Redesigning a minibinder against an Umbelopsis stress-response protein

A proline at the start of a short helix marks this site on a stress-response A/B barrel domain-containing protein from Umbelopsis. Beside it lie a histidine and a valine, with charged residues to either side. An 88-residue minibinder lay across this surface with its first and third helices.

Target sequence: MTVVHVVLVKFKAEVGEAMKQELCNKVVSLKDVIPGIIKASAGKNFSDRSKGFEWGWVFEHTSKKDLDDYAVHPAHQEFVKLLGNYRTDILAFDYEI

Starting binder: MSAEERREYLRQMMKKFFEMQQQIEEQGSDEEQRREMREHIRELRRLLRAYMESPSEEVRRMARSWYKGFESLAEEMERLLEELEQQQ

The predicted pose of the binder on its target:
């Protein structure tokens, strides 16, 4: 079954919009190097109902096993380490379709 | 081992590598921790190389996808471990 992986983030106050966009571009680019990603998108929140979460991304993975592989993939982990320098909060939400 | 068992084992080995990397980089290390990381890197290299030749296409694809990225990180960690050892 296809898995949808949703991530929302809050950034440190000093982080500029260009860096936020760059981080989103980097996470989406993982689709090009990590197997089992069907779709990837990222963007800035425009609604006022997001409890302060500013940006997010949505990935579709071919299976739960492919999501598990993604989680520990070196390219993803390098991104996680980089993101950790800029974010203050992160929320992940996963479901099958 | 089944293909799924091989994938899970490789995931756990990678997870442990990143946990130890974070510990060493953020909180420092003693001689035992540095030795443990070197051994883990050696074993994970061996495992990835072996799995790149697995009869399972799914295991081969996973290992090949990981290998280059892991090798880069392993080399950086080994350099850091050497630098830390020389500071003692």
């Amino acid at each position: 079954m296809t898995v949808v992986h949703v991530v929302l983030v809050k950034f440190k106050a000093e982080v500029g919009e260009a860096m936020k966009q760059e981080l989103c571009n980097k996470v989406v680019s993982l689709k090009d190097v990590i197997p089992g990603i069907i779709k990837a998108s990222a963007g800035k929140n425009f609604s006022d109902r997001s409890k302060g979460f500013e940006w997010g991304w949505v990935f579709e993975h071919t299976s739960k096993k492919d999501l598990d592989d993604y989680a520990v993939h070196p390219a993803h982990q390098e991104f996680v380490k980089l993101l950790g320098n800029y974010r203050t909060d992160i929320l992940a939400f996963d479901y099958e379709i | 081992m089944s293909a799924e068992e091989r994938r899970e084992y490789l995931r756990q080995m990678m997870k442990k590598f990143f946990e130890m990397q974070q510990q060493i980089e953020e909180q420092g290390s003693d001689e035992e921790q540095r030795r443990e990381m070197r051994e883990h890197i050696r074993e994970l290299r061996r495992l990835l190389r072996a799995y790149m030749e697995s009869p399972s296409e799914e295991v081969r694809r996973m290992a090949r996808s990981w290998y280059k990225g892991f090798e880069s990180l392993a080399e950086e960690m080994e350099r850091l471990l050497e630098e830390l050892e020389q500071q003692q």

The structures, and the effect of every swap, were inferred from computed predictions rather than measured. Each candidate was made from the best design so far and compared with it. All swaps were in the binder.

1. Glu4Ala + Arg11Leu + Trp66Ile replaced residues that had touched the target's Lys65, its Asp68, Asp69 and Val72, and its Val72, His73 and Pro74, respectively. The combination was expected to weaken binding greatly and was dropped. No reliable docked arrangement emerged. Removing salt bridges and a broad aromatic face together probably cost too much, though no single swap could be blamed.

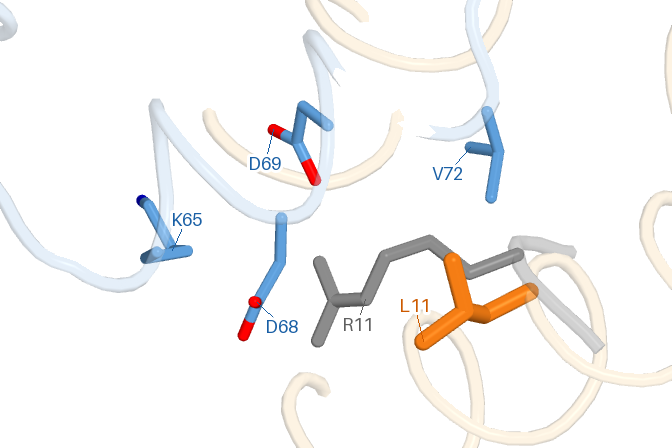
Arg11Leu near the target's Lys65, Asp68, Asp69 and Val72, with the old side chain gray, the new one orange and target residues blue. The close-ups each come from a single predicted structure, whose polar contacts are dashed; the description keeps to bonds found in a majority of the models.

2. Glu4Asp + Met14Phe altered the salt-bridge partner of the target's Lys65 and a methionine lying against its Val72 and Pro74. When the pair was modeled, the complex was stabilized, and both swaps were carried forward. Asp4 had no lasting contact and Phe14 met only Pro74, but the binder's Lys68 reached the target's Val33 and made a backbone hydrogen bond with Ala75. A small repositioning may have helped.

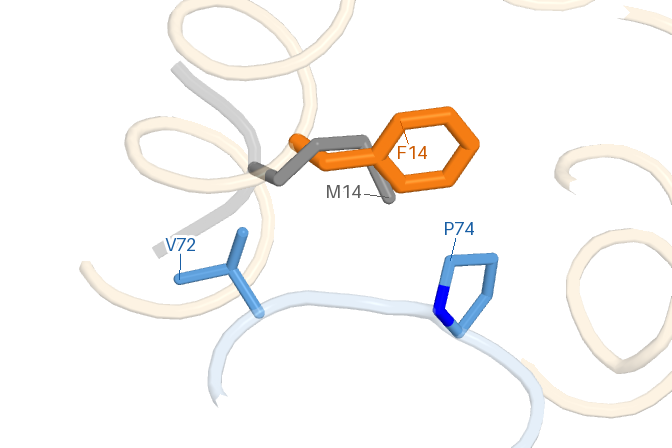
Met14Phe beside the target's Val72 and Pro74.

3. Ser72Gly removed a hydroxyl that hydrogen-bonded to the target's Glu78. The result was a decline in predicted binding, so serine stayed. Glycine made no lasting contact, and its flexibility may also have loosened the third helix.

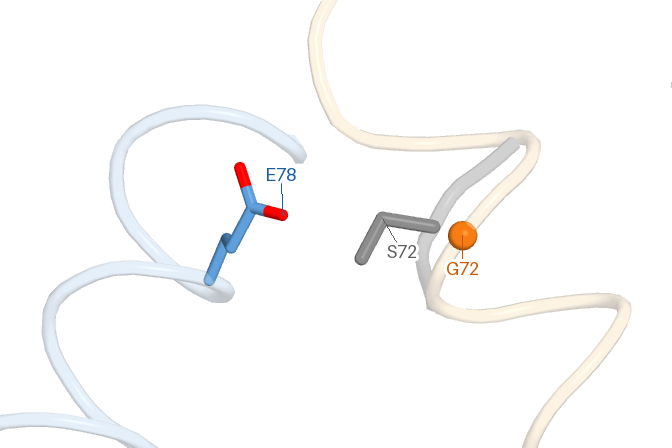
Ser72Gly opposite the target's Glu78.

4. Ser65Ala changed a residue that sat against the target's Pro35 and hydrogen-bonded to His73 and the backbone of Val33. One would expect this variant to bind far more weakly, and it was discarded. The model found no convincing placement for it. Since only a hydroxyl had gone, its hydrogen bonding probably anchored the third helix.

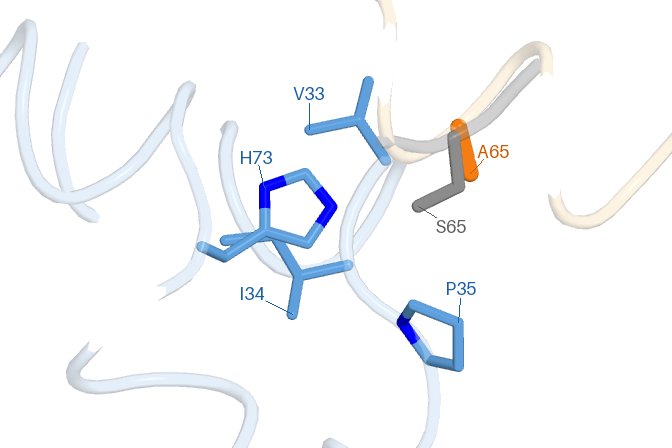
Ser65Ala among the target's Val33, Ile34, Pro35 and His73.

5. Arg11Ala + Trp66Tyr + Gly69Pro replaced the arginine paired with the target's Asp69, the tryptophan spanning its Asp69, Val72, His73 and Pro74, and a glycine grazing Pro74, Ala75 and Glu78. The model suggested lower affinity, and the set was dropped. Tyr66 held the target's His73 and Pro74, and Pro69 settled against Pro74 and Ala75, but Ala11 scarcely reached anything. The lost salt bridge was a plausible cause, although Ser65 also lost contacts.

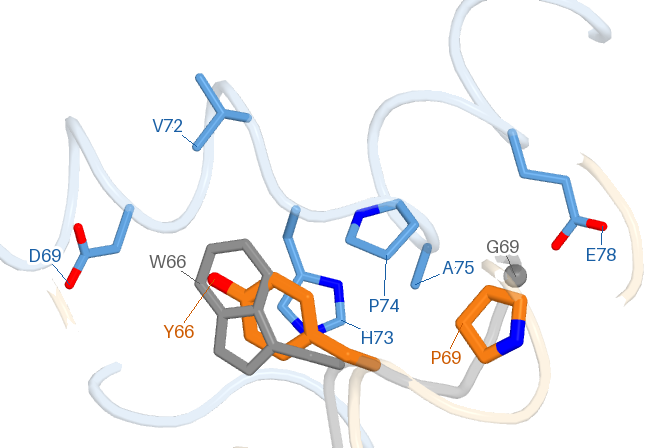
Trp66Tyr and Gly69Pro near the target's Asp69, Val72, His73, Pro74, Ala75 and Glu78.

6. Phe18Ile + Glu57Pro + Glu82Asp changed a ring lying on the target's Pro74 and Gln77, plus two glutamates without lasting contacts. The prediction placed this candidate below the best design so far, which stood. Ile18 kept only Gln77, and the binder's Arg7 lost its salt bridge to the target's Asp66. Pro57 and Asp82 touched nothing steadily, so any effect of theirs was presumably indirect.

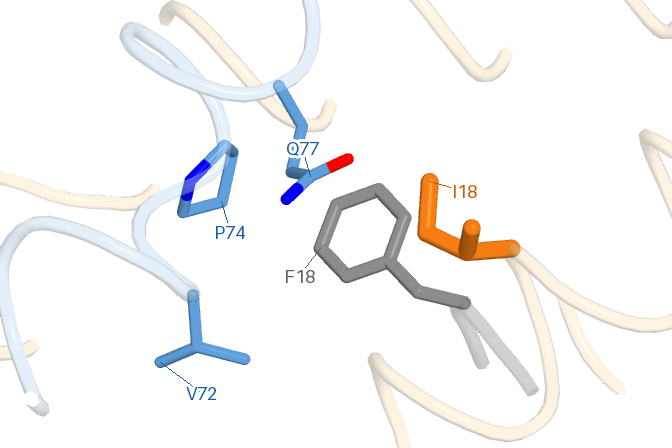
Phe18Ile near the target's Val72, Pro74 and Gln77.

7. Phe14Met + Trp66Tyr exchanged two rings touching the target's Pro74, the tryptophan also covering its Asp69, Val72 and His73. The pair was expected to leave binding about as it was and was not adopted. Met14 regained the target's Val72 and Tyr66 hydrogen-bonded to the backbone of Asp69, while the binder's Ser65 and Lys68 let go of Val33. Gains and losses may have cancelled.

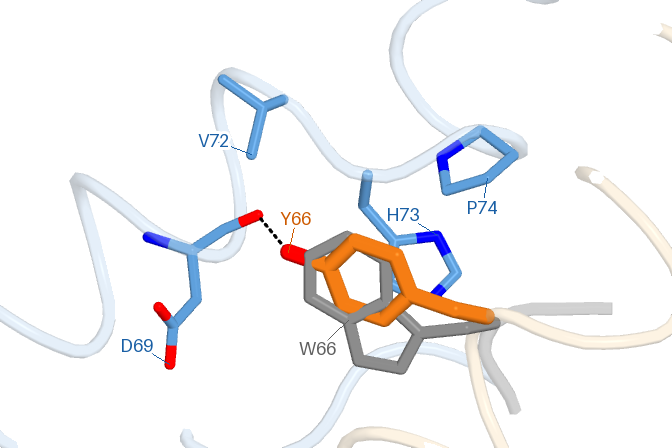
Trp66Tyr against the target's Asp69, Val72, His73 and Pro74.

8. Trp66Tyr + Gly69Pro + Ser72Arg changed the tryptophan and glycine around the target's Pro74, along with the serine bonded to its Glu78. In the model the complex became more stable, and all three were carried forward. Tyr66 met the target's His73 and Pro74, Pro69 fitted against Pro74 and Ala75, and Arg72 formed a salt bridge with Glu78. Candidate 5 had shared the first two swaps, so keeping Arg11, adding Arg72, or both probably made the difference.

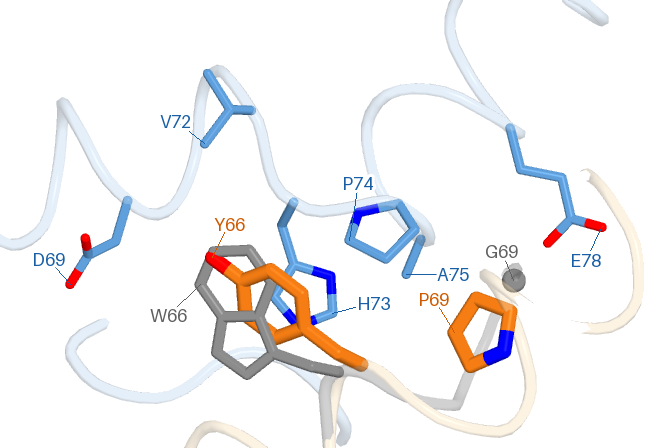
Trp66Tyr and Gly69Pro facing the target's Asp69, Val72, His73, Pro74, Ala75 and Glu78.

9. Arg7Glu + Arg11His replaced the arginines that paired with the target's Asp66 and Asp69. Predicted binding declined, and the arginines stayed. Glu7 bridged to the target's Lys65, which the binder's Asp4 had by then been holding and now lost, but it also sat near the like-charged Asp69. His11 offered that aspartate a hydrogen bond in place of a salt bridge. This acidic patch seemed to prefer positive partners.

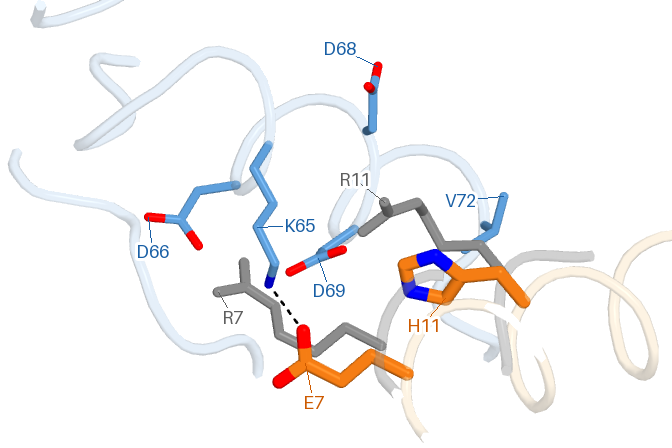
Arg11His and Arg7Glu near the target's Lys65, Asp66, Asp68, Asp69 and Val72.

10. Phe18Ile, now alone, replaced the ring touching the target's Pro74 and Gln77. One would expect this variant to bind about as tightly, and it was not taken up. Ile18 kept Gln77, while the binder's Phe14 spread onto the target's Val72 and Gln77, perhaps compensating. That cast suspicion on the other swaps in candidate 6, though the background had since changed.

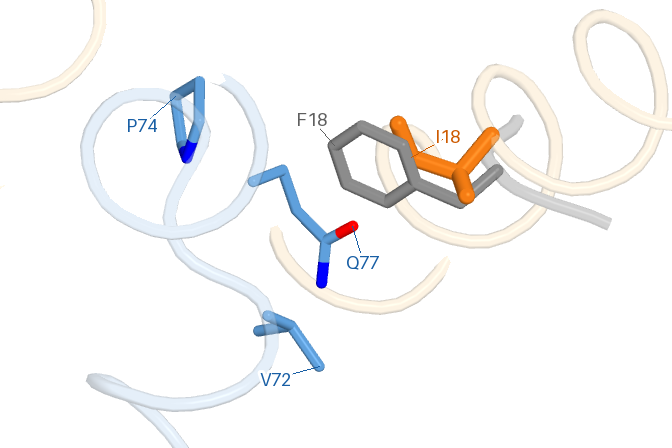
Phe18Ile beside the target's Val72, Pro74 and Gln77.

11. Gln21Met + Phe70Met + Leu73Arg changed a glutamine just reaching the target's Lys81, a phenylalanine on its Pro74, and a leucine on Pro74 and Glu78. The model put affinity lower than before, and none was kept. Met21 made no lasting contact, Met70 only brushed Pro74, and Arg73 ended up beside the positive Lys81. Thinner nonpolar cover and charge repulsion could both have contributed.

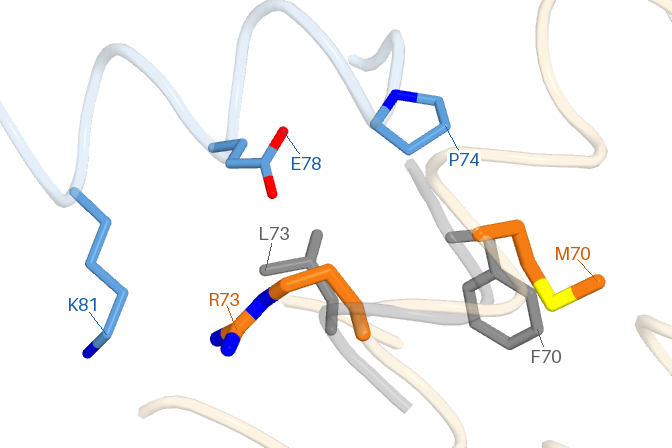
Leu73Arg and Phe70Met near the target's Pro74, Glu78 and Lys81.

12. Gln21Val + Pro69His altered that same glutamine and the proline nestled against the target's Pro74 and Ala75. The candidate was predicted to fall far below the best design so far and was dropped. Val21 had no lasting contact, while His69 kept both neighbors and added a hydrogen bond to the target's Glu78. The contacts did not explain so large a loss.

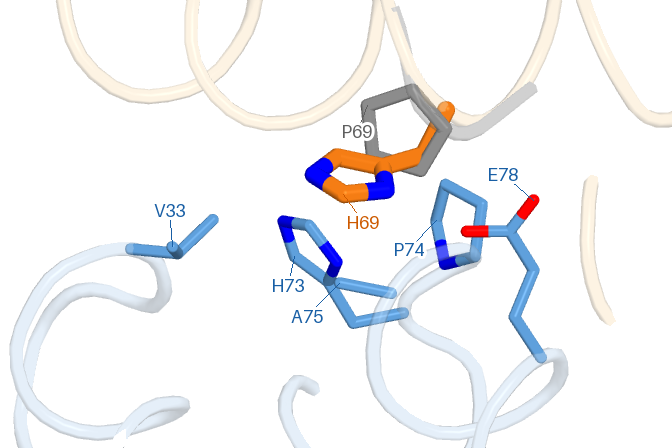
Pro69His among the target's Val33, His73, Pro74, Ala75 and Glu78.

13. Phe14Met, on its own, replaced a ring that touched only the target's Pro74. It was expected to improve binding and was carried forward. Met14 lay against both Val72 and Pro74, while the binder's Lys15 reached the target's Val72 and Met62 its Pro35. The flexible chain probably fitted this nonpolar patch better, though the benefit may have depended on context, given candidates 2 and 7.

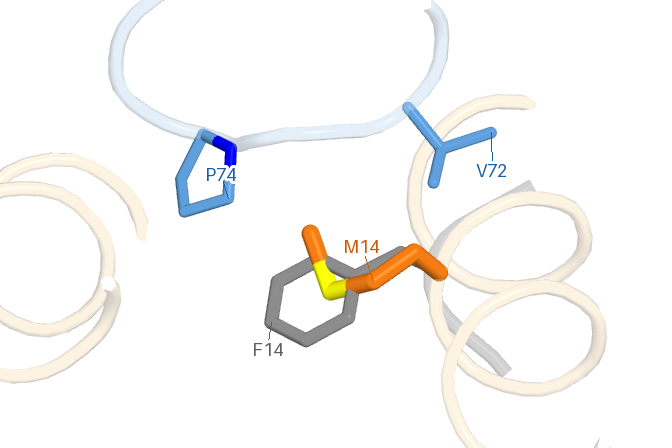
Phe14Met against the target's Val72 and Pro74.

14. Pro69Val replaced the proline resting on the target's Pro74 and Ala75. The modeled complex was strongly destabilized, so proline stayed. Val69 touched both residues and Glu78 too, but the binder's Phe70 and Leu73 came away from Pro74. Taken with the histidine result, this suggested that proline's compact ring or constrained backbone helped seat the helix.

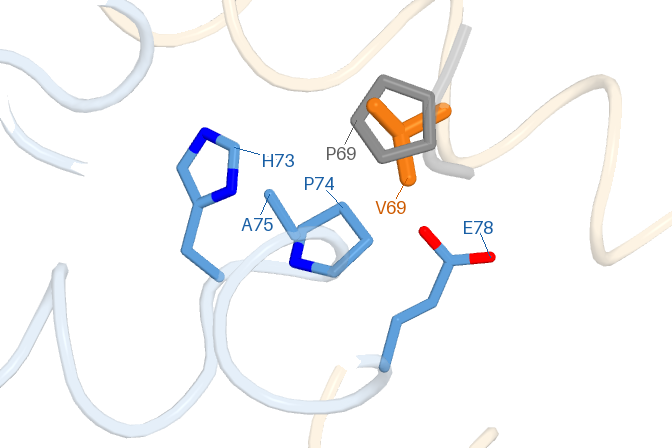
Pro69Val near the target's His73, Pro74, Ala75 and Glu78.

15. Arg11Lys + Met62Leu changed the arginine spanning the target's Asp68, Asp69 and Val72, and a methionine touching its Pro35 and Asp69. These conservative swaps brought a decline in predicted binding and were left behind. Lys11 kept the salt bridge but lost Asp68, Leu62 made no lasting contact, and the binder's Arg7 lost the target's Asp66. Reach and shape apparently mattered as well as charge.

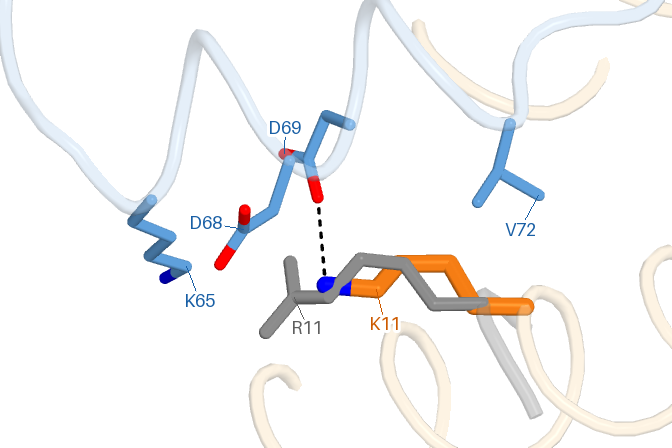
Arg11Lys near the target's Lys65, Asp68, Asp69 and Val72.

16. Arg11Ala + Glu32Arg + Glu76Asp changed the arginine paired with the target's Asp69, a second-helix glutamate with no lasting contact, and a glutamate paired with its Lys81. One would expect weaker binding from this variant, which was dropped. Ala11 only skimmed the target, and neither Arg32 nor Asp76 engaged it. Losing salt bridges at both ends of the interface was the likely reason.

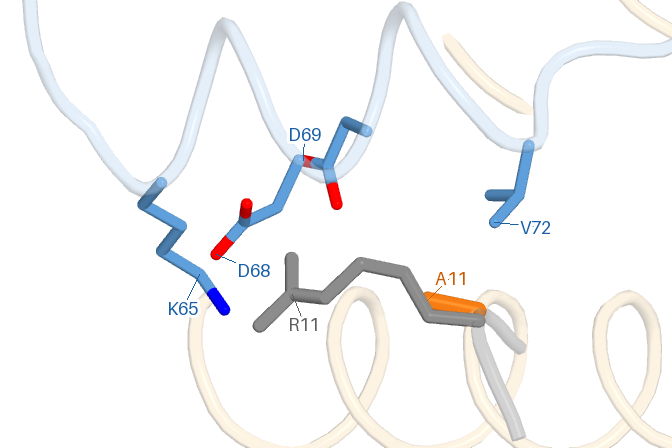
Arg11Ala opposite the target's Lys65, Asp68, Asp69 and Val72.

17. Ser65Thr + Glu76Tyr changed the serine at the target's Pro35 and His73 and the glutamate bridging to its Lys81. The model suggested reduced affinity, and neither was kept. Thr65 still bonded to His73 but traded Pro35 for Val33, and the binder's Arg61 and Met62 also left Pro35. Tyr76 touched Lys81 without pairing its charge. Either the added methyl or the missing salt bridge could have been responsible.

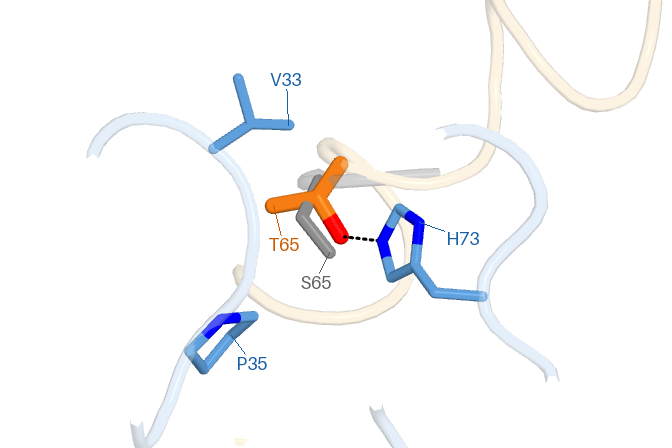
Ser65Thr among the target's Val33, Pro35 and His73.

18. Arg7Ser + Phe70Tyr replaced the arginine bridging the target's Asp66 and Asp69 and the ring on its Pro74. The prediction ranked the pair below the best design so far, which was retained. Tyr70 still met Pro74, whereas Ser7 merely grazed the target's Lys65, making the lost salt bridges the likelier cause.

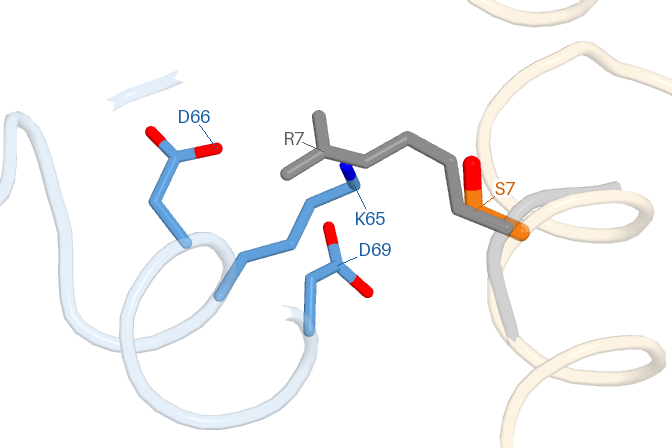
Arg7Ser near the target's Lys65, Asp66 and Asp69.

19. Phe18Val + Glu25Thr changed a ring then touching the target's Val72 and Gln77, and a glutamate paired with its Lys81. The pair was expected to leave binding essentially unchanged and was not adopted. Val18 kept Gln77, while Thr25 made no lasting contact. The binder's Glu76 also paired with Lys81, which may have made Glu25 dispensable.

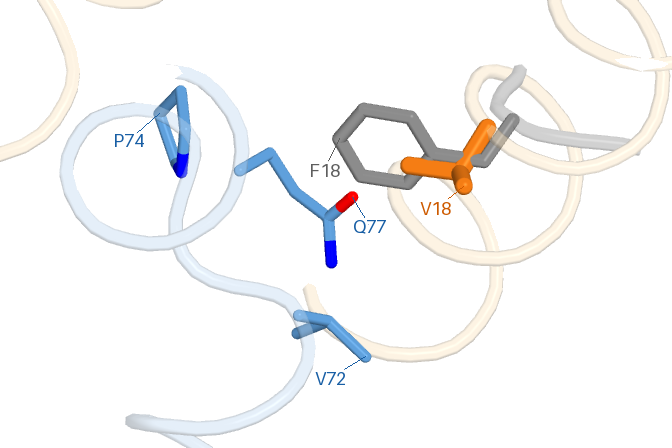
Phe18Val near the target's Val72, Pro74 and Gln77.

The best design overall was candidate 13, with a confidently modeled interface and far better predicted binding than the start. Position 14 having returned to methionine, its net changes were Glu4Asp + Trp66Tyr + Gly69Pro + Ser72Arg.

Final binder: MSADERREYLRQMMKKFFEMQQQIEEQGSDEEQRREMREHIRELRRLLRAYMESPSEEVRRMARSYYKPFERLAEEMERLLEELEQQQ

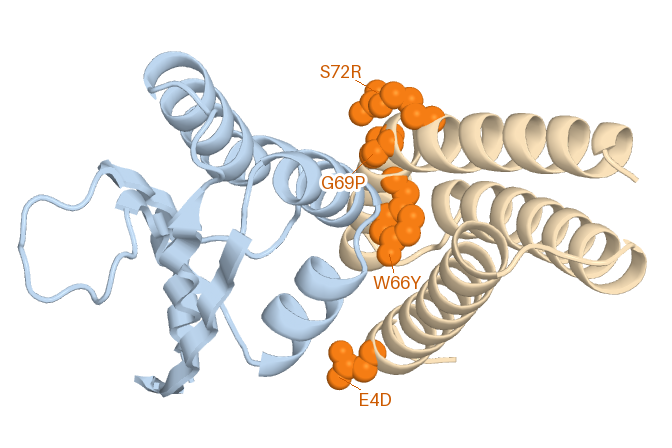
The final complex, with the target pale blue, the binder pale orange and side chains that differ from the start as orange spheres.

The predictions favored a close nonpolar fit around the target's Pro74, made by the binder's Met14, Tyr66, Pro69, Phe70 and Leu73, with Ser65 offering a small hydroxyl to the target's His73. Around that center they favored complementary charges: binder arginines at 7 and 11 for the target's Asp66 and Asp69, Arg72 for its Glu78, Glu76 for its Lys81, and an acid at 4 for its Lys65. Much of that evidence came from combined swaps. Binder position 18 accepted smaller nonpolar residues, and Glu25 appeared optional.

The clearest things to avoid were removing the hydroxyl at binder position 65 and replacing Pro69 with a branched or bulkier residue. The predictions also went against every candidate that gave up Arg7 or Arg11, and those that placed like charges beside the target's Asp69 or Lys81.